# A nanobody against a clostridial CoA-binding protein

A tyrosine in a loop is the only aromatic residue at this site on the CoA-binding protein from Clostridia. Around it lie lysines, exposed leucines, an N-terminal helix with an acidic tip, and the arginine that ends the chain. The binder is a 121-residue nanobody, numbered sequentially rather than by an antibody scheme. Every structure and binding effect described here is computed, not measured.

Target: MEDLIQQMLSKKVWAVIGSFSGEGKYAYKIFKNLKKLGYRVFPINPKIKNVDGDTCYPDLESLPQIPEVVNLVTPPQVTEKIVGECIRLGIKYIWMQPGAESERAIKTAQNAGLNVIHDACVYSLTR

Starting nanobody: QVQLVESGGGLVQAGGSLRLSCTASGYTFTALIMAWYRQAPGKERELVAAITIPGSTNYADSVKGRFTISRDNTKNTVSLQMDSLKPEDTAVYYCNAKFVNFRRRGLEDFWGQGTQVTVSS

This is the structural model for those sequences.
């Protein structure tokens, strides 16, 4: 939904969850592009400590503040787990990148009243 | 159809100030980036200042410290406060807005008609 995309792009604090291991990784592309646009972007991956000199956090709970939007570049089963974390933390906006979604993850988030994008790429829309 | 309307141009003495304003209308979405460009006679159009939705700014070196860009996201309005004006700032100033193009993906540029700023010695 275009209106929901605009609502999320109007938020200032984001988390991006995925792999940041190189320029070919969409989580890395999204992180760099959102930072270039001036968003406050927390990269999340449990296996690394930094991305381009920025602190990389192991999970949402370790962030220094609750993000307004969570962008998911994760396998569907990981997405399902993270949706539960978003609900517990009161995060209202979830953006599942192409390939990160599942029917279960989408329904769980929507049934909890979260706003979900699951058919758009934030990098393609904003580059 | 998105329409950009500039205002605030005019004639001012060197050392003076002007405030430009521009509103993007005809669209309910917020512009991802709003900017001011300028073009002096015989020269290429150049970026003066840009501002993004979250408020990140970028300025041409020639105007840093003298010009301030700001925006109102709810009205799609961008302003340029121009202080300590110099004759070299004389140009037509153009408002620019970049919106997400949901059909084609990516960004689509819209331009105003321009407003003349003349700085006399």
């Amino acid at each position: 939904m275009e209106d929901l995309i605009q609502q999320m792009l109007s938020k200032k604090v984001w988390a991006v969850i995925g792999s940041f291991s190189g320029e070919g990784k969409y989580a890395y592309k999204i992180f760099k592009n959102l930072k270039k646009l001036g968003y406050r972007v927390f990269p999340i991956n449990p296996k690394i400590k930094n991305v381009d000199g920025d602190t990389c956090y192991p999970d949402l709970e370790s962030l220094p503040q609750i993000p307004e939007v969570v962008n998911l570049v994760t396998p569907p089963q990981v997405t399902e787990k993270i949706v539960g974390e978003c609900i517990r933390l009161g995060i209202k906006y979830i953006w599942m990148q192409p390939g990160a979604e599942s029917e279960r993850a989408i329904k769980t988030a929507q049934n909890a009243g979260l706003n979900v994008i699951h058919d758009a790429c934030v990098y393609s829309l904003t580059r | 159809q998105v329409q950009l309307v500039e205002s605030g141009g005019g004639l001012v003495q060197a050392g003076g100030s002007l405030r430009l304003s521009c509103t993007a209308s005809g669209y309910t979405f917020t512009a991802l980036i709003m900017a001011w460009y300028r073009q002096a006679p015989g020269k290429e159009r150049e970026l003066v200042a840009a501002i993004t939705i979250p408020g990140s700014t970028n300025y041409a070196d020639s105007v840093k410290g003298r010009f301030t860009i700001s925006r109102d996201n709810t009205k799609n309005t961008v302003s340029l406060q121009m202080d300590s004006l110099k004759p070299e700032d004389t140009a037509v100033y153009y408002c620019n807005a970049k919106f997400v193009n949901f059909r084609r993906r990516g960004l689509e540029d819209f331009w105003g008609q321009g407003t003349q700023v003349t700085v006399s010695s």

Each mutant is made from, and compared with, the best design so far, called the parent sequence.

## CDR1 and the N-terminal helix

F29L+T30A, in CDR1, is predicted to bind worse. The binder's F29 lies against target E2, D3 and Q6, whereas the smaller leucine reaches only E2 and Q6. The hydrogen bond from position 30 to Q6 uses the binder's backbone and survives with alanine. Neither change is tested alone, so the loss cannot be assigned to one.

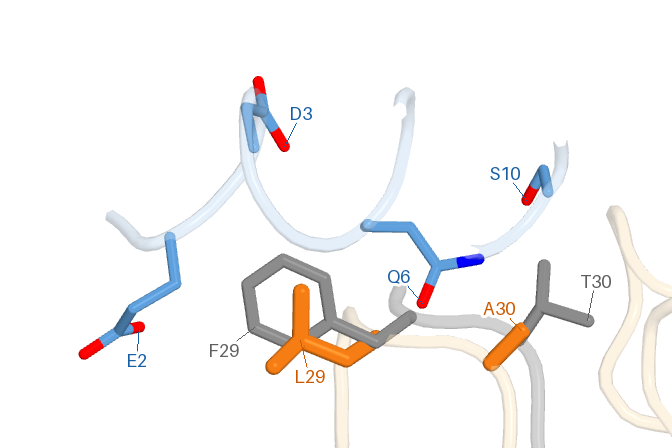
F29L+T30A near target E2, D3, Q6 and S10, with old side chains gray, new ones orange and target residues blue. The close-ups each come from a single predicted structure, whose polar contacts are dashed; the description keeps to bonds found in a majority of the models.

## CDR3 and both ends of the target

G106L gives a large predicted loss. In the parent sequence, this CDR3 glycine makes a backbone-to-backbone hydrogen bond with target S124 in the C-terminal helix. The mutant has no reliable docked position, so there are no new contacts to explain the loss.

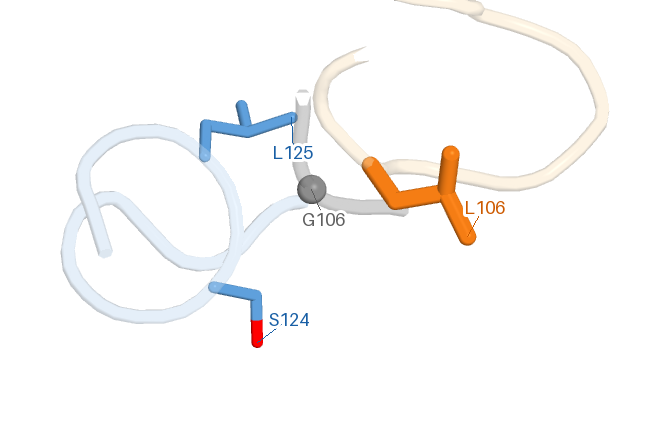
G106L beside target S124 and L125.

G106R leaves predicted binding about the same, and the parent sequence stays. Arginine only brushes target S124, and the backbone hydrogen bond is gone. That bond therefore seems dispensable, and size alone cannot explain the leucine result. A flexible side chain with a polar end may be easier to leave in solvent.

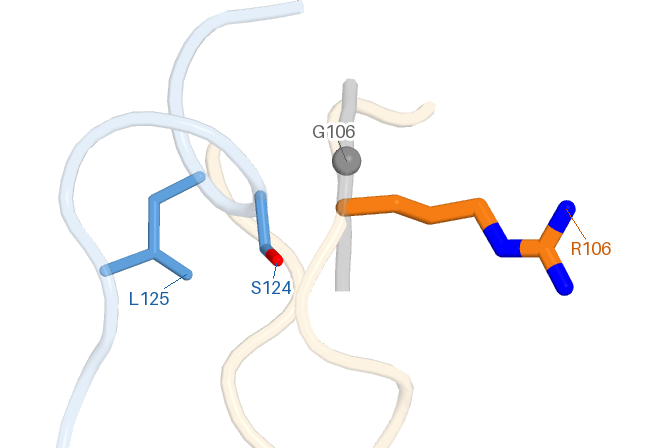
G106R beside target S124 and L125.

L32A+F102L is predicted to bind far worse. The binder's L32, in CDR1, rests on target L37 and T126, while F102, in CDR3, covers target E2, I5 and Q6. With both shortened, the nanobody cannot be placed with confidence. Lost nonpolar surface is a plausible cause, though the share of each change is unknown.

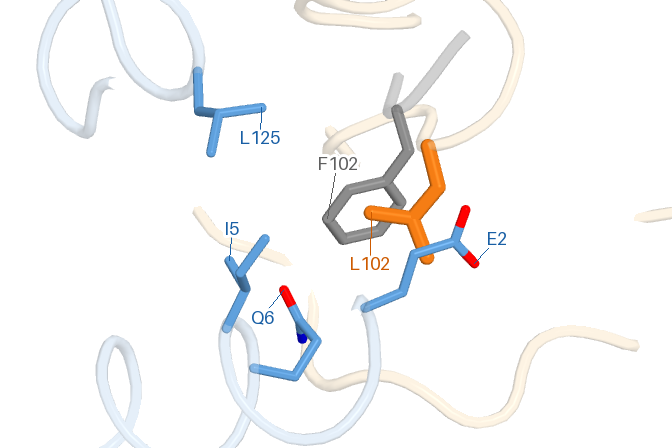
F102L near target E2, I5, Q6 and L125, with the mutant laid onto the earlier design's pose.

## The surface around target L37 and the C-terminus

With T52D, predicted binding is much weaker. This CDR2 threonine sits against target L37 and hydrogen-bonds to its backbone, and the aspartate mutant finds no dependable binding position. A carboxylate is costly to remove from water, and probably suits neither the leucine side chain nor the carbonyl oxygens at this helix end.

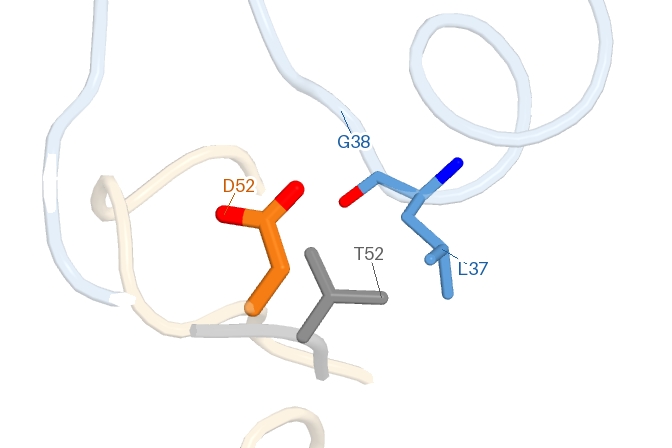
T52D beside target L37 and G38.

L107I, in CDR3, is predicted to impair binding. The leucine only grazes target L125, T126 and R127. Isoleucine settles against T126, but the binder's L32 loses its own contact with that residue. Branching closer to the backbone may trade a useful contact for a poorer one.

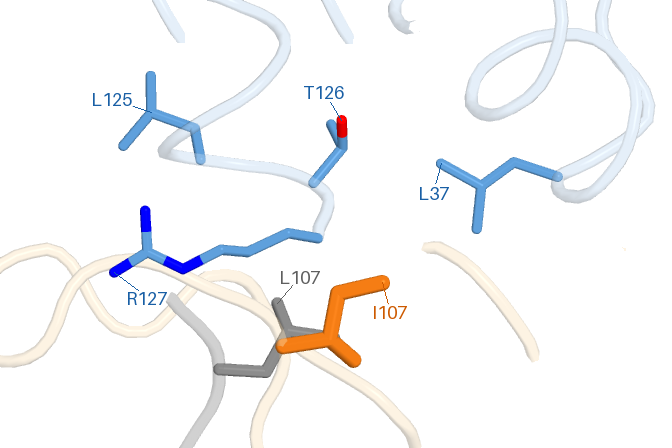
L107I near target L37, L125, T126 and R127.

Predicted binding is weaker for P54Y+F102N. In CDR2, P54 touches target K12, G38 and Y39. Tyrosine keeps these, adds K11, and hydrogen-bonds to the backbone of S10, while its own backbone bonds to that of L37. In CDR3, however, the small polar N102 hardly meets the helix that phenylalanine covered. The binder's F29 also leaves target E2, and L32 leaves T126. Either change could be responsible.

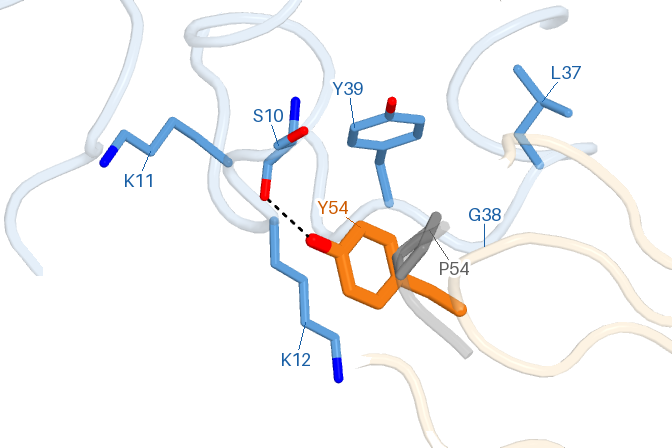
P54Y among target S10, K11, K12, L37, G38 and Y39.

L107F is predicted to bind much worse. The ring makes only glancing contact with target T126 and R127, and the surrounding interface rearranges. The binder's L32 loses T126, G106 loses its hydrogen bond to S124, and R105 comes up against target R127, bringing two positive charges together. The ring seems to disturb its neighbours without gaining a useful surface of its own.

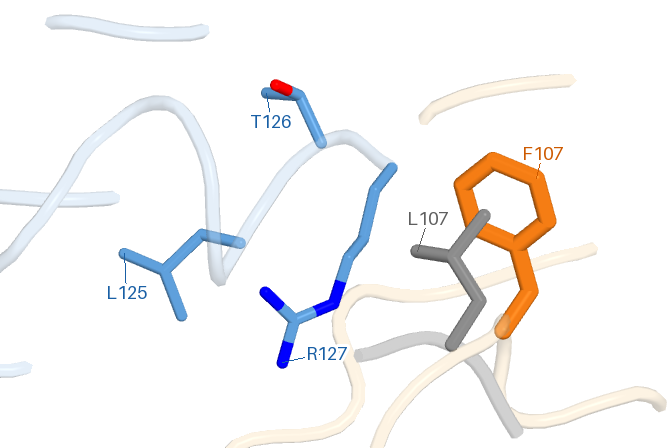
L107F near target L125, T126 and R127.

I33F, in CDR1, brings a predicted loss. Isoleucine contacts target L37, but phenylalanine makes no lasting contact with the target. The neighbouring L32 shifts from target L37 and T126 to L9. New contacts from binder I53 to target Y39 and from L107 to T126 do not appear to compensate, suggesting that the compact aliphatic side chain fits better here.

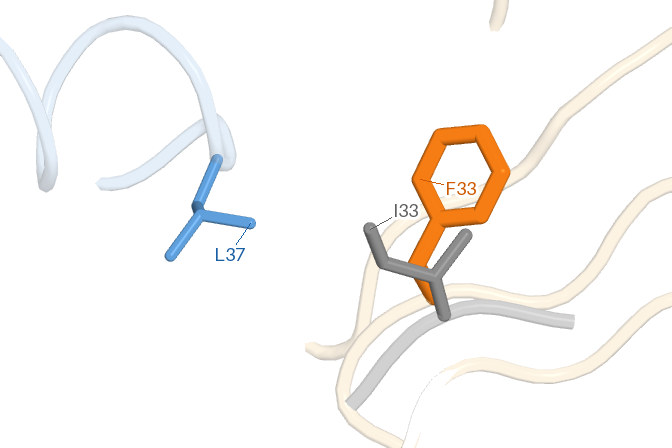
I33F beside target L37.

## The acidic helix tip and the lysine and tyrosine loops

F29R+T52M is predicted to bind better and becomes the parent sequence. The binder's R29 still lies along target E2 and Q6, and now forms salt bridges with E2 and D3. M52 gives up the threonine's hydrogen bond but keeps contact with target L37, a natural partner for a flexible nonpolar side chain. Binder L107 also gains contact with T126. The credit cannot be divided, but the hydrogen bond at position 52 is evidently not required.

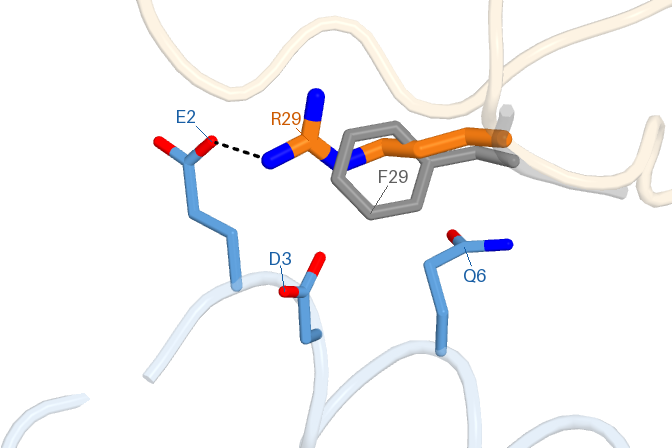
F29R beside target E2, D3 and Q6.

P54F+N101S gives a predicted gain, and both changes are carried forward. Proline touches target K12 and Y39 in the parent sequence, and phenylalanine extends this to S10. An aromatic ring is well suited to a tyrosine and the carbon chain of a lysine. In CDR3, N101 has no persistent target contact, and serine only skims E2 and L125. Elsewhere, binder I53 moves from target S10 to Y39, V100 reaches L9, F102 trades side-chain contact with E2 for M1, and T30 loses its bond to Q6. The ring is the more obvious explanation, but it is not tested separately.

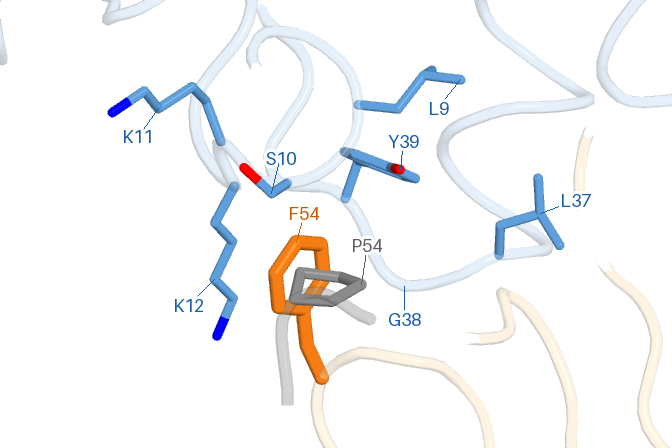
P54F among target L9, S10, K11, K12, L37, G38 and Y39.

For F54Y+R105I, predicted binding is far weaker. The tyrosine hydrogen-bonds to the backbone of target S10 and adds contact with K11 and G38. In CDR3, R105 only brushes target D119, S124 and L125, whereas isoleucine lies against R127. The binder's G106 regains a bond to S124 that the parent sequence lacks, but V100 leaves L9 and R29 lies less closely on E2. These contacts do not readily explain so large a loss.

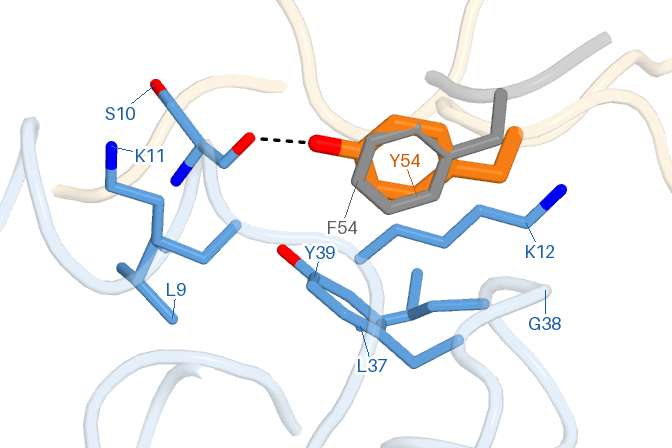
F54Y, from the double mutant, among target S10, K11, K12, G38 and Y39.

F54Y alone is predicted to bind worse. Tyrosine again hydrogen-bonds to the backbone of target S10, and its main chain bonds to that of L37, while binder L107 loses contact with R127. The new bonds may not repay the cost of taking a hydroxyl out of water. The loss is smaller than in the double mutant, suggesting that R105I does additional harm there.

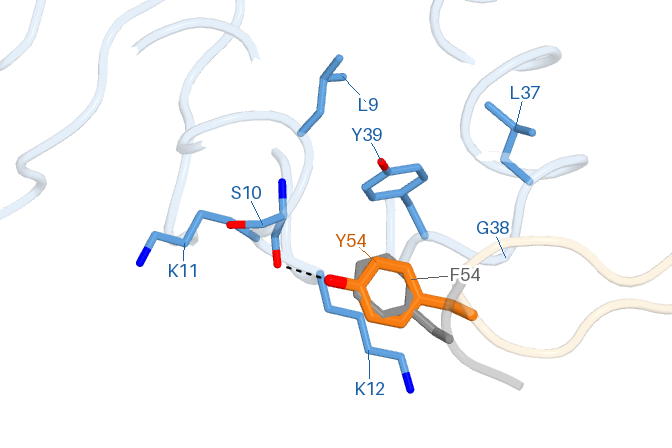
F54Y alone, among target S10, K11, K12, L37, G38 and Y39.

## The edges of CDR3

S101Y+G106T is predicted to impair binding. Tyrosine loses the serine's faint contact with target E2 and L125 and finds no stable replacement. Threonine, like the glycine in this parent sequence, only skims S124 and L125, though it also brushes R127. Meanwhile binder V100 loses target L9, and F102 loses M1 and a backbone hydrogen bond to E2. Either larger side chain may be displacing the loop.

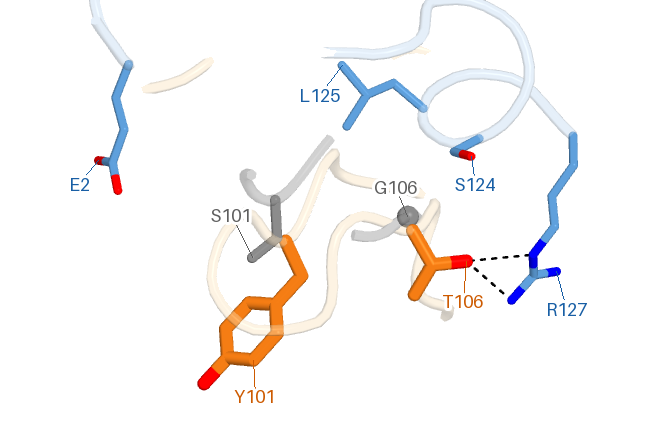
G106T and S101Y near target E2, S124, L125 and R127.

G106N makes essentially no difference to predicted binding and is not kept. Asparagine lightly touches target S124, L125 and R127. The backbone of binder R105 gains a hydrogen bond to S124, and F54 reaches K11. F102 gives up M1, A120 and its bond to E2, but rests against E2 instead. As with arginine, a polar side chain seems tolerated here without adding anything.

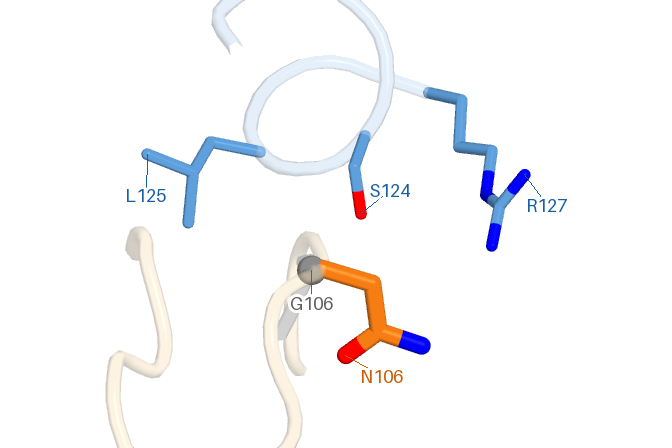
G106N beside target S124, L125 and R127.

## Target Q6, Y39 and R127

R29G is predicted to improve binding, and the mutant becomes the parent sequence. Arginine lies on target E2 and Q6 with a salt bridge to E2, while glycine merely grazes Q6. The binder's Y27 now rests on Q6 and hydrogen-bonds to it, and F54 reaches K11, although V100 loses L9 and F102 loses M1 and its bond to E2. Glycine may give CDR1 the room or flexibility to bring Y27 in. The exposed salt bridge appears to be worth less than this arrangement.

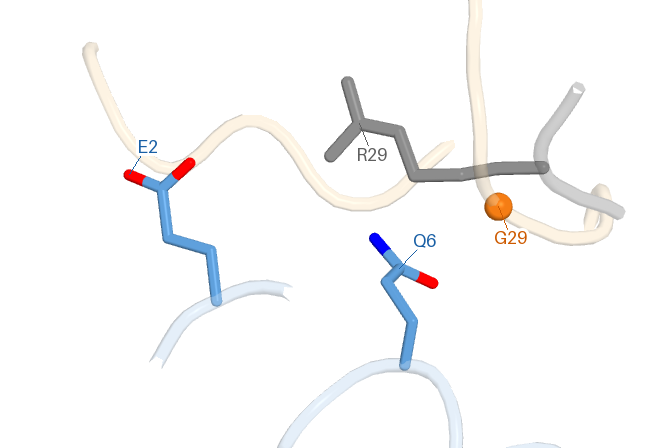
R29G beside target E2 and Q6.

I53L+L107N is predicted to bind worse. In CDR2, I53 sits against target Y39, while leucine only loosely touches that area. In this parent sequence, L107 lies on target T126 and R127 and makes a backbone-to-backbone hydrogen bond with R127. Asparagine replaces these contacts with hydrogen bonds to the backbone of L125 and R127. Binder Y27, L32 and F102 also lose their close fit against target Q6, T126 and L125, respectively. Polar bonds may not make up for the lost packing, though the changes are not separated.

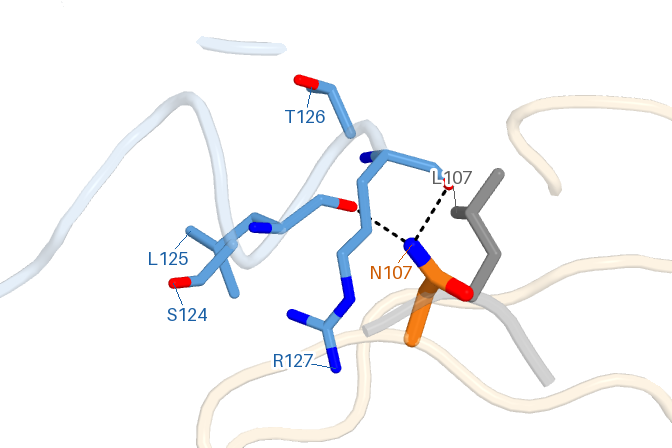
L107N near target S124, L125, T126 and R127.

## What this target wants from a binder

The best design carries F29G+T52M+P54F+N101S relative to the start. It is predicted to bind far better than the starting nanobody, with a confidently modelled interface.

Final nanobody: QVQLVESGGGLVQAGGSLRLSCTASGYTGTALIMAWYRQAPGKERELVAAIMIFGSTNYADSVKGRFTISRDNTKNTVSLQMDSLKPEDTAVYYCNAKFVSFRRRGLEDFWGQGTQVTVSS

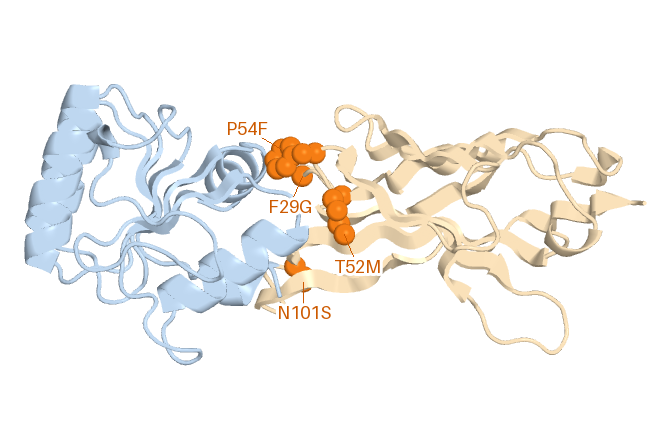
The final complex, with the target pale blue, the binder pale orange and the side chains that differ from the start shown as orange spheres.

The predictions favor a mostly nonpolar interface. Binder I33 and M52 cover target L37, and aliphatic L32, V100 and L107 meet the C-terminal stretch from L125 to R127. I53 and F54 lie on target Y39, with F54 also spanning S10, K11 and K12. F102 bridges the N-terminal helix and L125, and both mutants that shrink it are predicted to bind worse, each alongside another change. At target Q6, the predictions favor the ring and hydrogen bond of Y27, with glycine at position 29. Position 106 tolerates glycine, arginine or asparagine.

The changes to avoid are aspartate at 52, phenylalanine at 33, tyrosine in place of phenylalanine at 54, leucine at 106, and isoleucine or phenylalanine at 107. Loss of the contact between binder L32 and target T126 repeatedly accompanies weaker predicted binding. Extra hydrogen bonds and salt bridges are no guarantee of a gain here, and the predictions more often favor side chains that fit closely and leave their neighbours' packing intact.